Improving a nanobody against a plasmid stabilization protein

The target is a plasmid stabilization protein from unclassified Opitutaceae: MVAELDFKVGLTEEAIADLAGIVKFIARTSPDMASHVGARLLAVADSLAHLPHRGSPVKARKDMRKVFCWSYALYYRIRTAERLVEVLRIWDTRRNPDELILPRK

The starting binder is a nanobody of 118 residues: QVQLQESGGGLVQPGGSLRLSCIASGRISSDTIMGWFRQVPGKERTFVSGIFVRDDPPYYVNSVKGRFTISRDRAKNTVYLQMNSLKPEDTAVYYCAAFNLRYLESYWGQGTQVTVSS

In silico complex, binder last:
């Protein structure tokens, strides 16, 4: 039954770098908060294994969706043939949105 | 497909030192966090220290800061936990763990006992 097979979730190289940068920045002043934020972001990413189409559309990139965790947006695409949700970027929405570059792939 | 094997546990007096080793078999990508957890019987497994296999600084829970040092030998695919100034409250089973961020998968060793006692 296809409905019983959830997606696997993974992070691209760029998303992993985003996560590491977020955690490193917070850890400069609060290692305990950095661990908490990192764990929560990963939990939200993992939750996309279920109903990944629930995310919001991304303007001008109809192949992508986003979900939010606090001030962070997780940008992702659904690779249906591979049963994979691929998290592309994890972005602090308090930053200048013009700096966000979404991958082409 | 990653297997982790801990070693270096044992019985030590308060104030003593131990060095735990965790050898990974299989590929450990730059997408991996490796670290140590500990568990006292009847309680939940708790985080001790971790290191991202890229260049990030290590992380420590406050109760071990300044006493424990995590390090990595890339050539040997091994993570170490140097535990100095050991206290009876450090007594626990210590588990090595790896978390692959690319596929959000975790791997655990079987644990090594550390006992700090007179």
């Amino acid at each position: 039954m296809v409905a019983e097979l959830d997606f696997k979730v993974g992070l691209t190289e760029e998303a992993i770098a985003d996560l590491a940068g977020i955690v490193k920045f917070i850890a400069r002043t609060s290692p305990d908060m950095a661990s908490h934020v990192g764990a929560r972001l990963l939990a939200v990413a993992d939750s996309l294994a279920h109903l990944p189409h629930r995310g919001s559309p991304v303007k001008a990139r109809k192949d992508m969706r986003k979900v939010f965790c606090w001030s962070y947006a997780l940008y992702y695409r659904i690779r249906t043939a591979e049963r994979l949700v691929e998290v592309l970027r994890i972005w602090d929405t308090r930053r200048n949105p013009d700096e966000l570059i979404l991958p082409r792939k | 497909q990653v297997q982790l094997q801990e070693s270096g546990g044992g019985l030590v007096q308060p104030g003593g030192s131990l060095r735990l080793s965790c050898i990974a078999s299989g590929r450990i990508s730059s997408d991996t966090i490796m670290g140590w957890f500990r568990q006292v019987p009847g309680k939940e497994r708790t985080f001790v220290s971790g290191i991202f296999v890229r260049d990030d600084p290590p992380y420590y829970v406050n109760s071990v800061k300044g006493r424990f040092t995590i390090s990595r030998d890339r050539a040997k695919n091994t993570v170490y936990l140097q535990m100095n100034s050991l206290k009876p409250e450090d007594t626990a089973v210590y588990y090595c763990a790896a978390f692959n961020l690319r596929y959000l998968e975790s791997y655990w060793g079987q644990g090594t006992q550390v006992t700090v006692s007179s």

The site on the target combines a strand, Val9 to Leu11, with helical surfaces. These offer nonpolar residues such as Ile16, Leu19, Ala20, Val23 and Leu42, alongside charged Glu13, Lys24, Asp32 and Asp46. Numbering is sequential along each chain, and all substitutions are in the binder's loops, CDR1 to CDR3. All structures and binding outcomes here are computed, not measured. Each design is made from, and compared with, the current lead. At first that is the starting nanobody, which has no reliable pose on the target.

The first design has glutamate in place of Arg54 in CDR2 and isoleucine in place of Leu101 in CDR3. The predicted effect is negative. Neither version can be placed with confidence, so contacts offer no explanation.

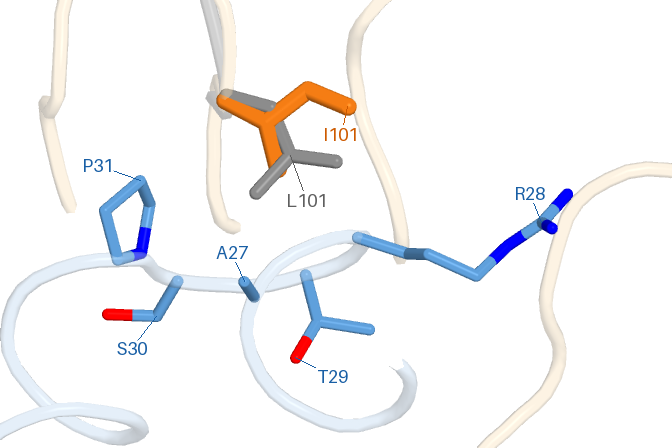
Isoleucine (orange) in place of Leu101 (gray) near target Ala27 to Pro31 (blue), with the old binder laid onto the new pose. The close-ups each come from a single predicted structure, whose polar contacts are dashed; some don't hold up in repeat predictions, and the text doesn't count them.

Again from the start come serine in place of Arg54 and phenylalanine in place of Pro57 in CDR2, with isoleucine in place of Tyr103 in CDR3. This is predicted to improve binding greatly and becomes the current lead. A pose emerges: Phe57 rests against target Lys24, Ile103 grazes target Val9 and Gly10, and Ser54 makes no lasting contact. A ring suits lysine's hydrocarbon stem, though no single substitution can take the credit.

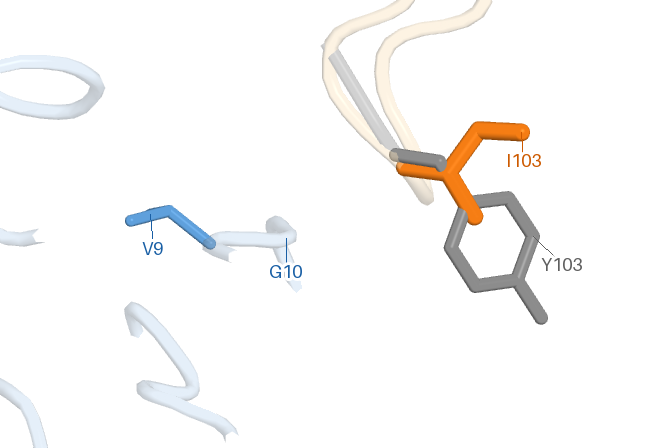
Isoleucine in place of Tyr103, beside target Val9 and Gly10.

Next, CDR3 takes glutamate in place of Leu101 and aspartate in place of Leu104. Leu101 shares a backbone hydrogen bond with target Leu11 and touches target Ile16, Leu19 and Leu42; Leu104 meets target Val9, Leu11, Ala45 and Asp46. The pair is expected to reduce affinity sharply. No reliable pose remains, probably because burying charges against a largely nonpolar surface is costly.

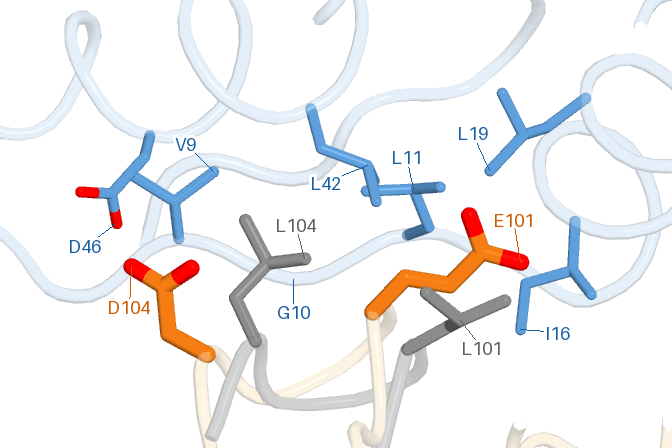
Glutamate in place of Leu101 and aspartate in place of Leu104, overlaid on the earlier pose near target Leu11, Leu42 and Asp46.

Another design combines leucine in place of Phe52, isoleucine in place of Arg102 and valine in place of Leu104. Phe52, in CDR2, covers target Ala20, Val23 and Lys24, while Arg102 hydrogen-bonds to the target's Leu11 backbone and touches its Glu13. The predicted effect is strongly negative. Placement becomes uncertain; the smaller side chains may leave gaps.

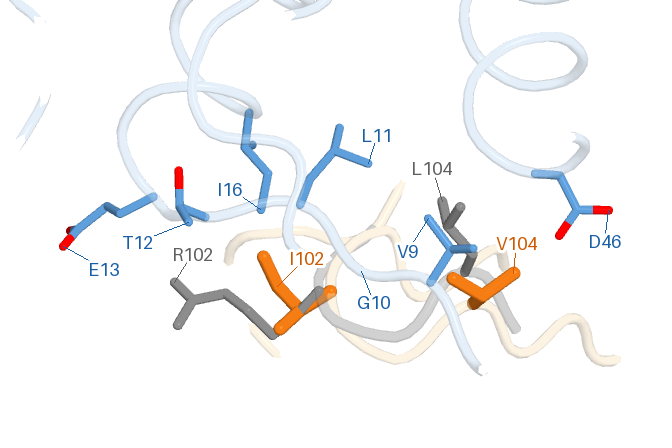
Valine in place of Leu104 and isoleucine in place of Arg102, overlaid on the earlier pose near target Val9 to Glu13.

Threonine in place of Pro58 in CDR2 and leucine in place of Phe99 in CDR3 alter residues with no consistent target contact. Predicted binding is essentially unchanged, and the current lead stays. Leu99 brushes target Leu42, while binder Phe52 loses touch with target Lys24.

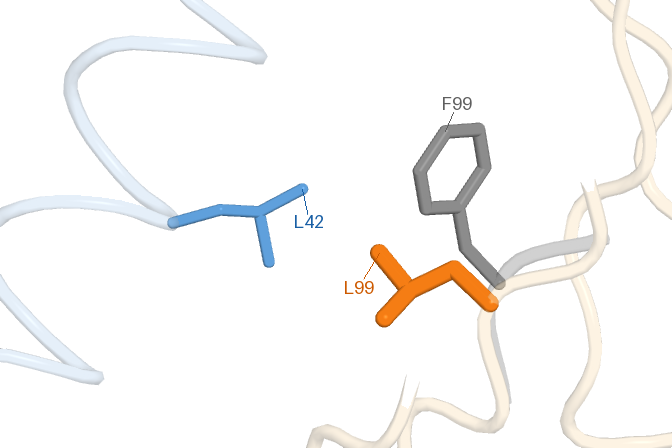
Leucine in place of Phe99, near target Leu42.

The following design puts tryptophan in place of Phe57, on target Lys24, and tyrosine in place of Leu104, against the target strand. It is predicted to impair binding severely. The binder has no dependable pose, perhaps because one or both rings are too bulky.

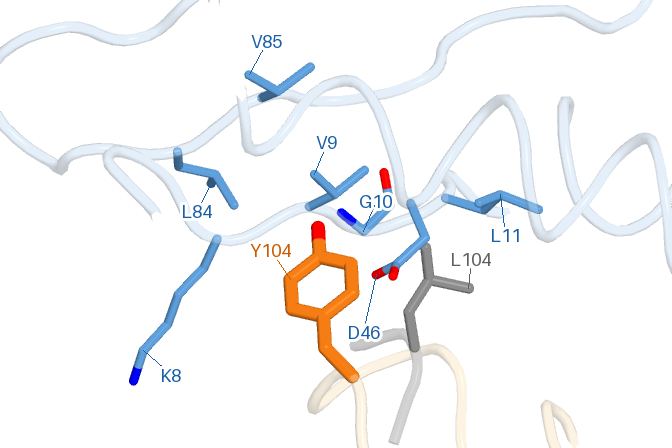
Tyrosine in place of Leu104, overlaid on the earlier pose near target Val9, Leu11 and Asp46.

Now CDR1 takes glycine in place of Asp31 and serine in place of Thr32, while CDR3 takes leucine in place of Phe99 and arginine in place of Glu105. Of the old residues, only Asp31 steadily touches the target, at Ile16. The set is expected to enhance affinity and becomes the current lead. Gly31 and Leu99 just reach target Ile16 and Leu42, respectively, and binder Arg102 loses its backbone-to-backbone bond with target Leu11. Contacts do not explain the gain, though shedding negative charge may suit a site with several acidic residues.

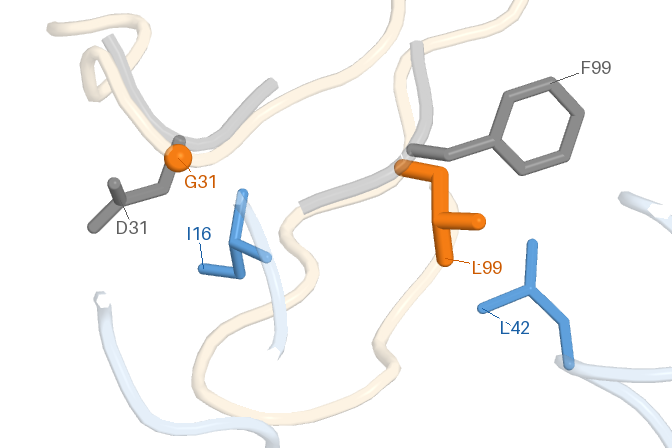
Glycine in place of Asp31 and leucine in place of Phe99, with target Ile16 and Leu42.

Tryptophan in place of Phe52, now on target Ala20 and Val23, is paired with phenylalanine in place of Leu99, near target Leu42. The predicted effect is negative. Trp52 adds target Leu19 and Lys24, but binder Tyr59 loses target Val23 and Ser35, binder Leu101 loses target Leu19, and Phe99 has no steady partner. The larger ring may gain contacts at its neighbors' expense.

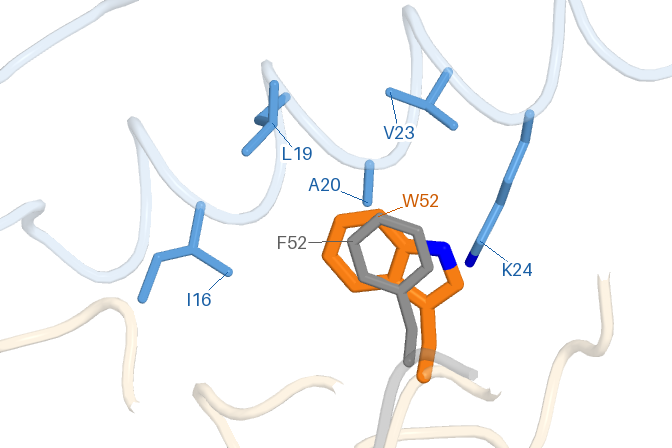
Tryptophan in place of Phe52, among target Leu19, Ala20, Val23 and Lys24.

Methionine in place of Phe52, tryptophan in place of Phe57 and proline in place of Leu99 change the rings over target Ala20, Val23 and Lys24 and the light contact with target Leu42. Together they are expected to reduce affinity greatly. No clear pose survives. Methionine lacks a flat packing face and proline may distort CDR3, but their effects cannot be separated.

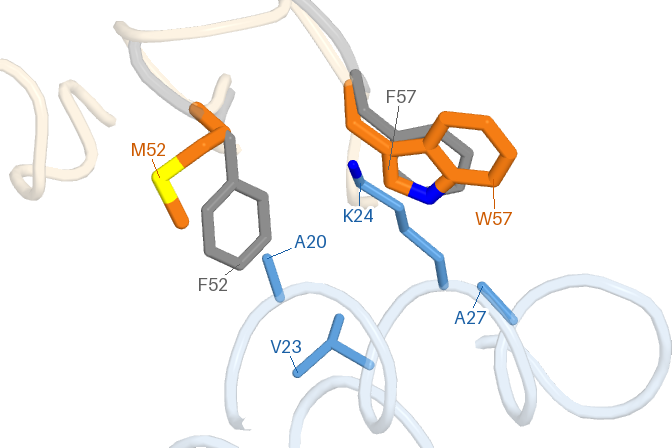
Methionine in place of Phe52 and tryptophan in place of Phe57, overlaid on the earlier pose near target Ala20, Val23 and Lys24.

Next come asparagine in place of Asp55, phenylalanine in place of Tyr59 and methionine in place of Leu101. In CDR2, Asp55 forms a salt bridge with target Lys24 and Tyr59 touches target Val23 and Ser35; Leu101 spans the target's strand and helices. The predicted effect is strongly negative. With the pose unresolved, the cause is unclear, but even conservative substitutions can be costly together.

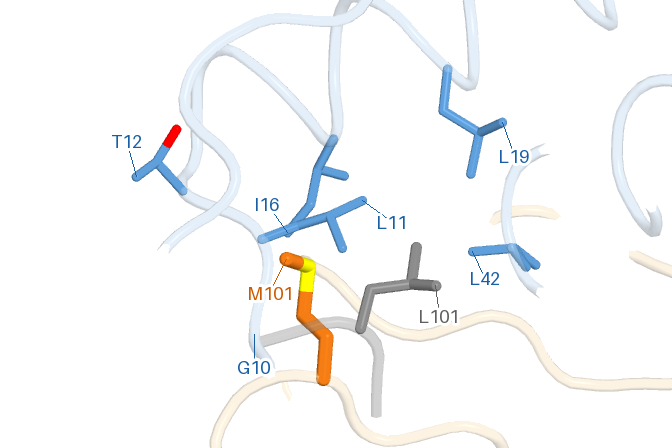
Methionine in place of Leu101, overlaid on the earlier pose near target Leu11, Ile16, Leu19 and Leu42.

Tyrosine in place of both Asp55 and Phe57, the partners of target Lys24, accompanies methionine in place of Ile103, which grazes the target strand. This is predicted to impair binding. Tyr55 trades the salt bridge for target Ala17 and Ala20, the other two positions keep their contacts, and binder Phe52 gains target Leu19. These contacts do not readily explain the decline.

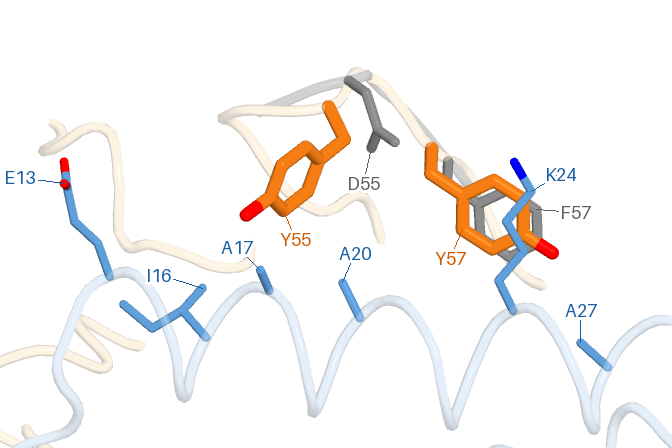
Tyrosine in place of Asp55 and Phe57, near target Ala17, Ala20 and Lys24.

A design spanning all three loops has lysine in place of Gly31, tryptophan in place of Tyr59, methionine in place of Leu101 and phenylalanine in place of Leu104. Gly31 only skims target Ile16, whereas the others lie against the target's helices or strand. The combination is expected to reduce affinity sharply. Lys31 gains a salt bridge to target Glu13 and Trp59 keeps the tyrosine's partners, but Met101 loses target Leu19, Leu42 and the bond to target Leu11. Phe104 exchanges target Ala45 for Leu42. The losses in CDR3 plausibly outweigh the new charge pair.

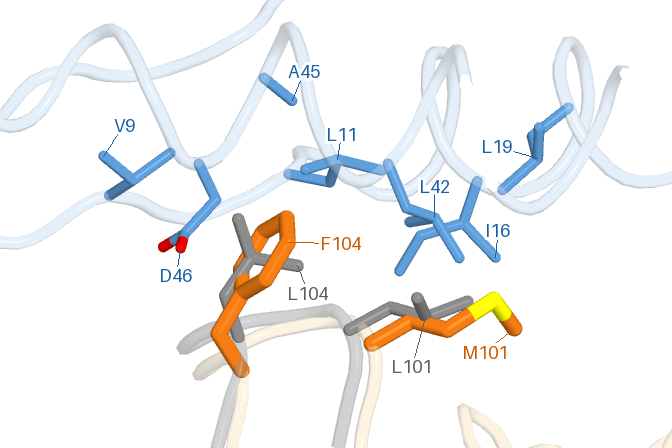
Phenylalanine in place of Leu104 and methionine in place of Leu101, near target Val9, Leu11, Ile16 and Leu42.

Isoleucine in place of Leu101, which bonds to target Leu11, comes with threonine in place of Ile103, beside target Val9 and Gly10. The predicted effect is strongly negative. Placement is unreliable; isoleucine branches nearer the backbone and may not fit where leucine does, although threonine could also contribute.

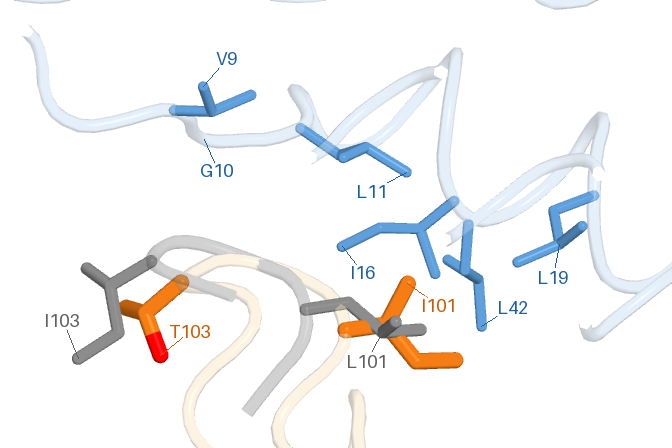
Isoleucine in place of Leu101 and threonine in place of Ile103, near target Val9 to Leu11, Leu19 and Leu42.

In CDR2, leucine in place of Val53, which has no regular target contact, joins serine in place of Asp55, the salt-bridge partner of target Lys24. This design is predicted to improve binding and becomes the current lead. Leu53 stays off the target and Ser55 brushes target Ala20, while binder Phe52 gains target Leu19 and binder Phe57 gains target Val23. The salt bridge appears dispensable, perhaps because the rings now settle more fully onto the helix.

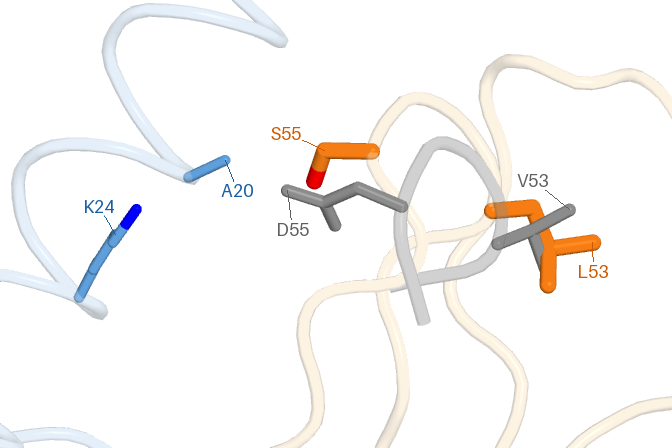
Serine in place of Asp55 and leucine in place of Val53, with target Ala20 and Lys24.

Aspartate in place of Tyr59, serine in place of Leu101 and phenylalanine in place of Ile103 follow. Tyr59 lies on target Val23 and Ser35, Leu101 nestles among target Ile16, Leu19 and Leu42, and Ile103 borders the strand. The trio is expected to reduce affinity steeply. No trustworthy pose results, plausibly because small polar side chains at 59 and 101 cannot cover the nonpolar surface.

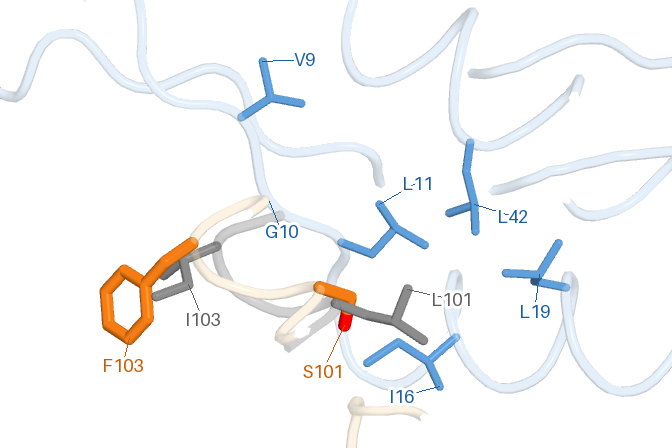
Serine in place of Leu101 and phenylalanine in place of Ile103, overlaid on the earlier pose near target Val9 to Leu11, Ile16, Leu19 and Leu42.

The next design has valine in place of Ser54, asparagine in place of Arg102, and tryptophan in place of both Phe57 and Ile103. Arg102 and, faintly, Ser54 touch target Ile16; Phe57 covers target Val23 and Lys24, and Ile103 skims the strand. These substitutions are predicted to impair binding greatly. Trp57 adds target Ala27, Asn102 bonds to the target's Leu11 backbone, and Trp103 still only skims. Both contacts with target Ile16 vanish, which may matter more.

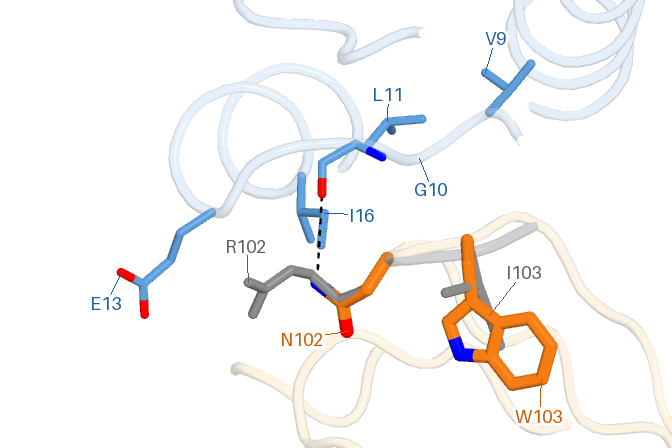
Asparagine in place of Arg102 and tryptophan in place of Ile103, near target Val9 to Leu11, Glu13 and Ile16.

Here CDR2 takes methionine in place of Phe52 and leucine in place of Tyr59, both partners of target Val23. CDR3 takes isoleucine in place of Leu99, near target Leu42, and leucine in place of Arg102, on target Ile16. The predicted effect is strongly negative. The binder cannot be reliably placed; aliphatic chains may be poor stand-ins for the two rings.

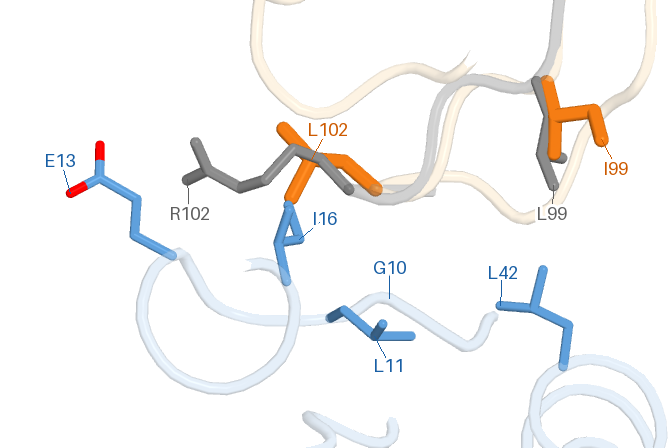
Leucine in place of Arg102 and isoleucine in place of Leu99, overlaid on the earlier pose near target Leu11, Ile16 and Leu42.

Glutamine in place of Phe57, on target Val23 and Lys24, is combined with phenylalanine in place of Arg102, on target Ile16. This pairing is expected to reduce affinity greatly. The binder moves on the target, and neither new residue keeps a lasting contact, suggesting that one or both old residues help hold the pose.

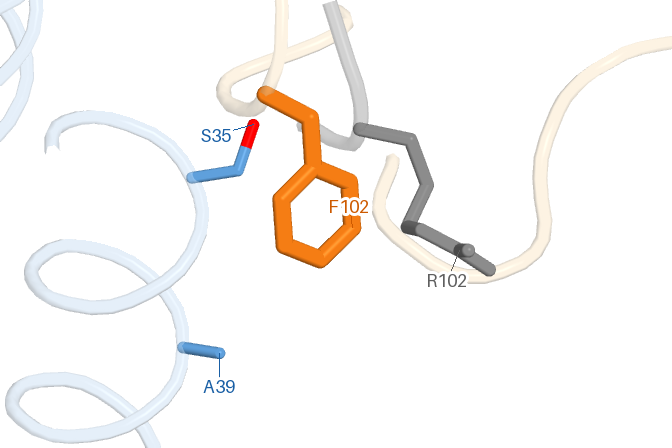
Phenylalanine in place of Arg102 near target Ser35 and Ala39, with the old binder laid onto the new pose.

Another design puts arginine in place of Tyr59, on target Val23 and Ser35; phenylalanine in place of Leu99, by target Leu42; and serine in place of Leu104, on target Val9, Leu11, Ala45 and Asp46. It is predicted to impair binding severely. The pose becomes uncertain, probably through lost nonpolar packing at 59, 104 or both.

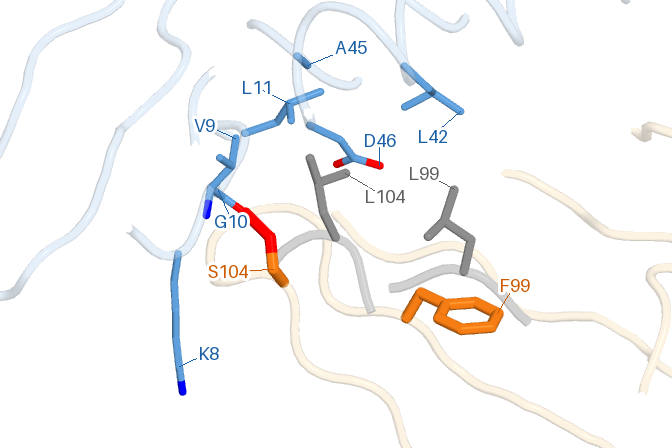
Serine in place of Leu104 and phenylalanine in place of Leu99, near target Val9, Leu11, Leu42, Ala45 and Asp46.

The best design overall is the one that introduces Leu53 and Ser55. It inherits Ser54, Phe57 and Ile103, along with Gly31, Ser32, Leu99 and Arg105, and is predicted to bind far better than the start, with a confidently modelled interface.

Its sequence is: QVQLQESGGGLVQPGGSLRLSCIASGRISSGSIMGWFRQVPGKERTFVSGIFLSSDFPYYVNSVKGRFTISRDRAKNTVYLQMNSLKPEDTAVYYCAALNLRILRSYWGQGTQVTVSS

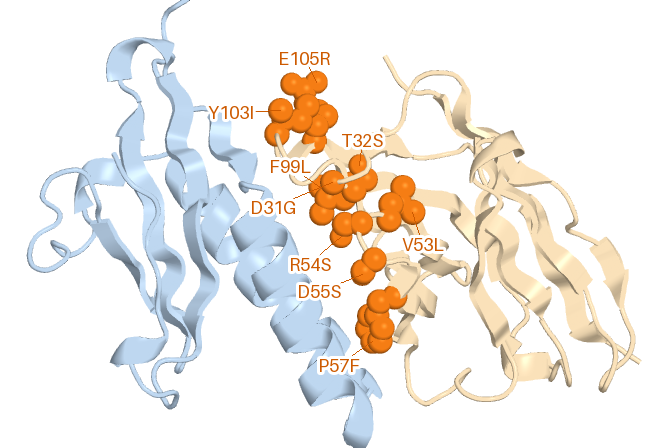
The final complex, with the target pale blue, the binder pale orange and side chains that differ from the start as orange spheres.

Against this target, the predictions favor closely fitted nonpolar packing. In CDR3, Leu101 bonds to the backbone of target Leu11 and covers target Ile16, Leu19 and Leu42, Leu104 bridges the target's strand and its Ala45 and Asp46, and Arg102 leans on target Ile16. In CDR2, the rings of Phe52, Phe57 and Tyr59 cluster around target Val23. The unaltered framework extends the interface: Phe47 meets target Ser35, Asn62 and Lys65 touch target Pro31, and Asn62 hydrogen-bonds to target Asp32.

The favored pattern is therefore leucine at 101 and 104, arginine at 102, phenylalanine at 52 and 57, tyrosine at 59, and a small neutral residue at 55 alongside Leu53. The predictions discourage charged, polar or reshaped side chains at 101 and 104, enlarging or removing the CDR2 rings, and sacrificing packing for a salt bridge. Because every design changes several residues, these preferences are inferred from combinations.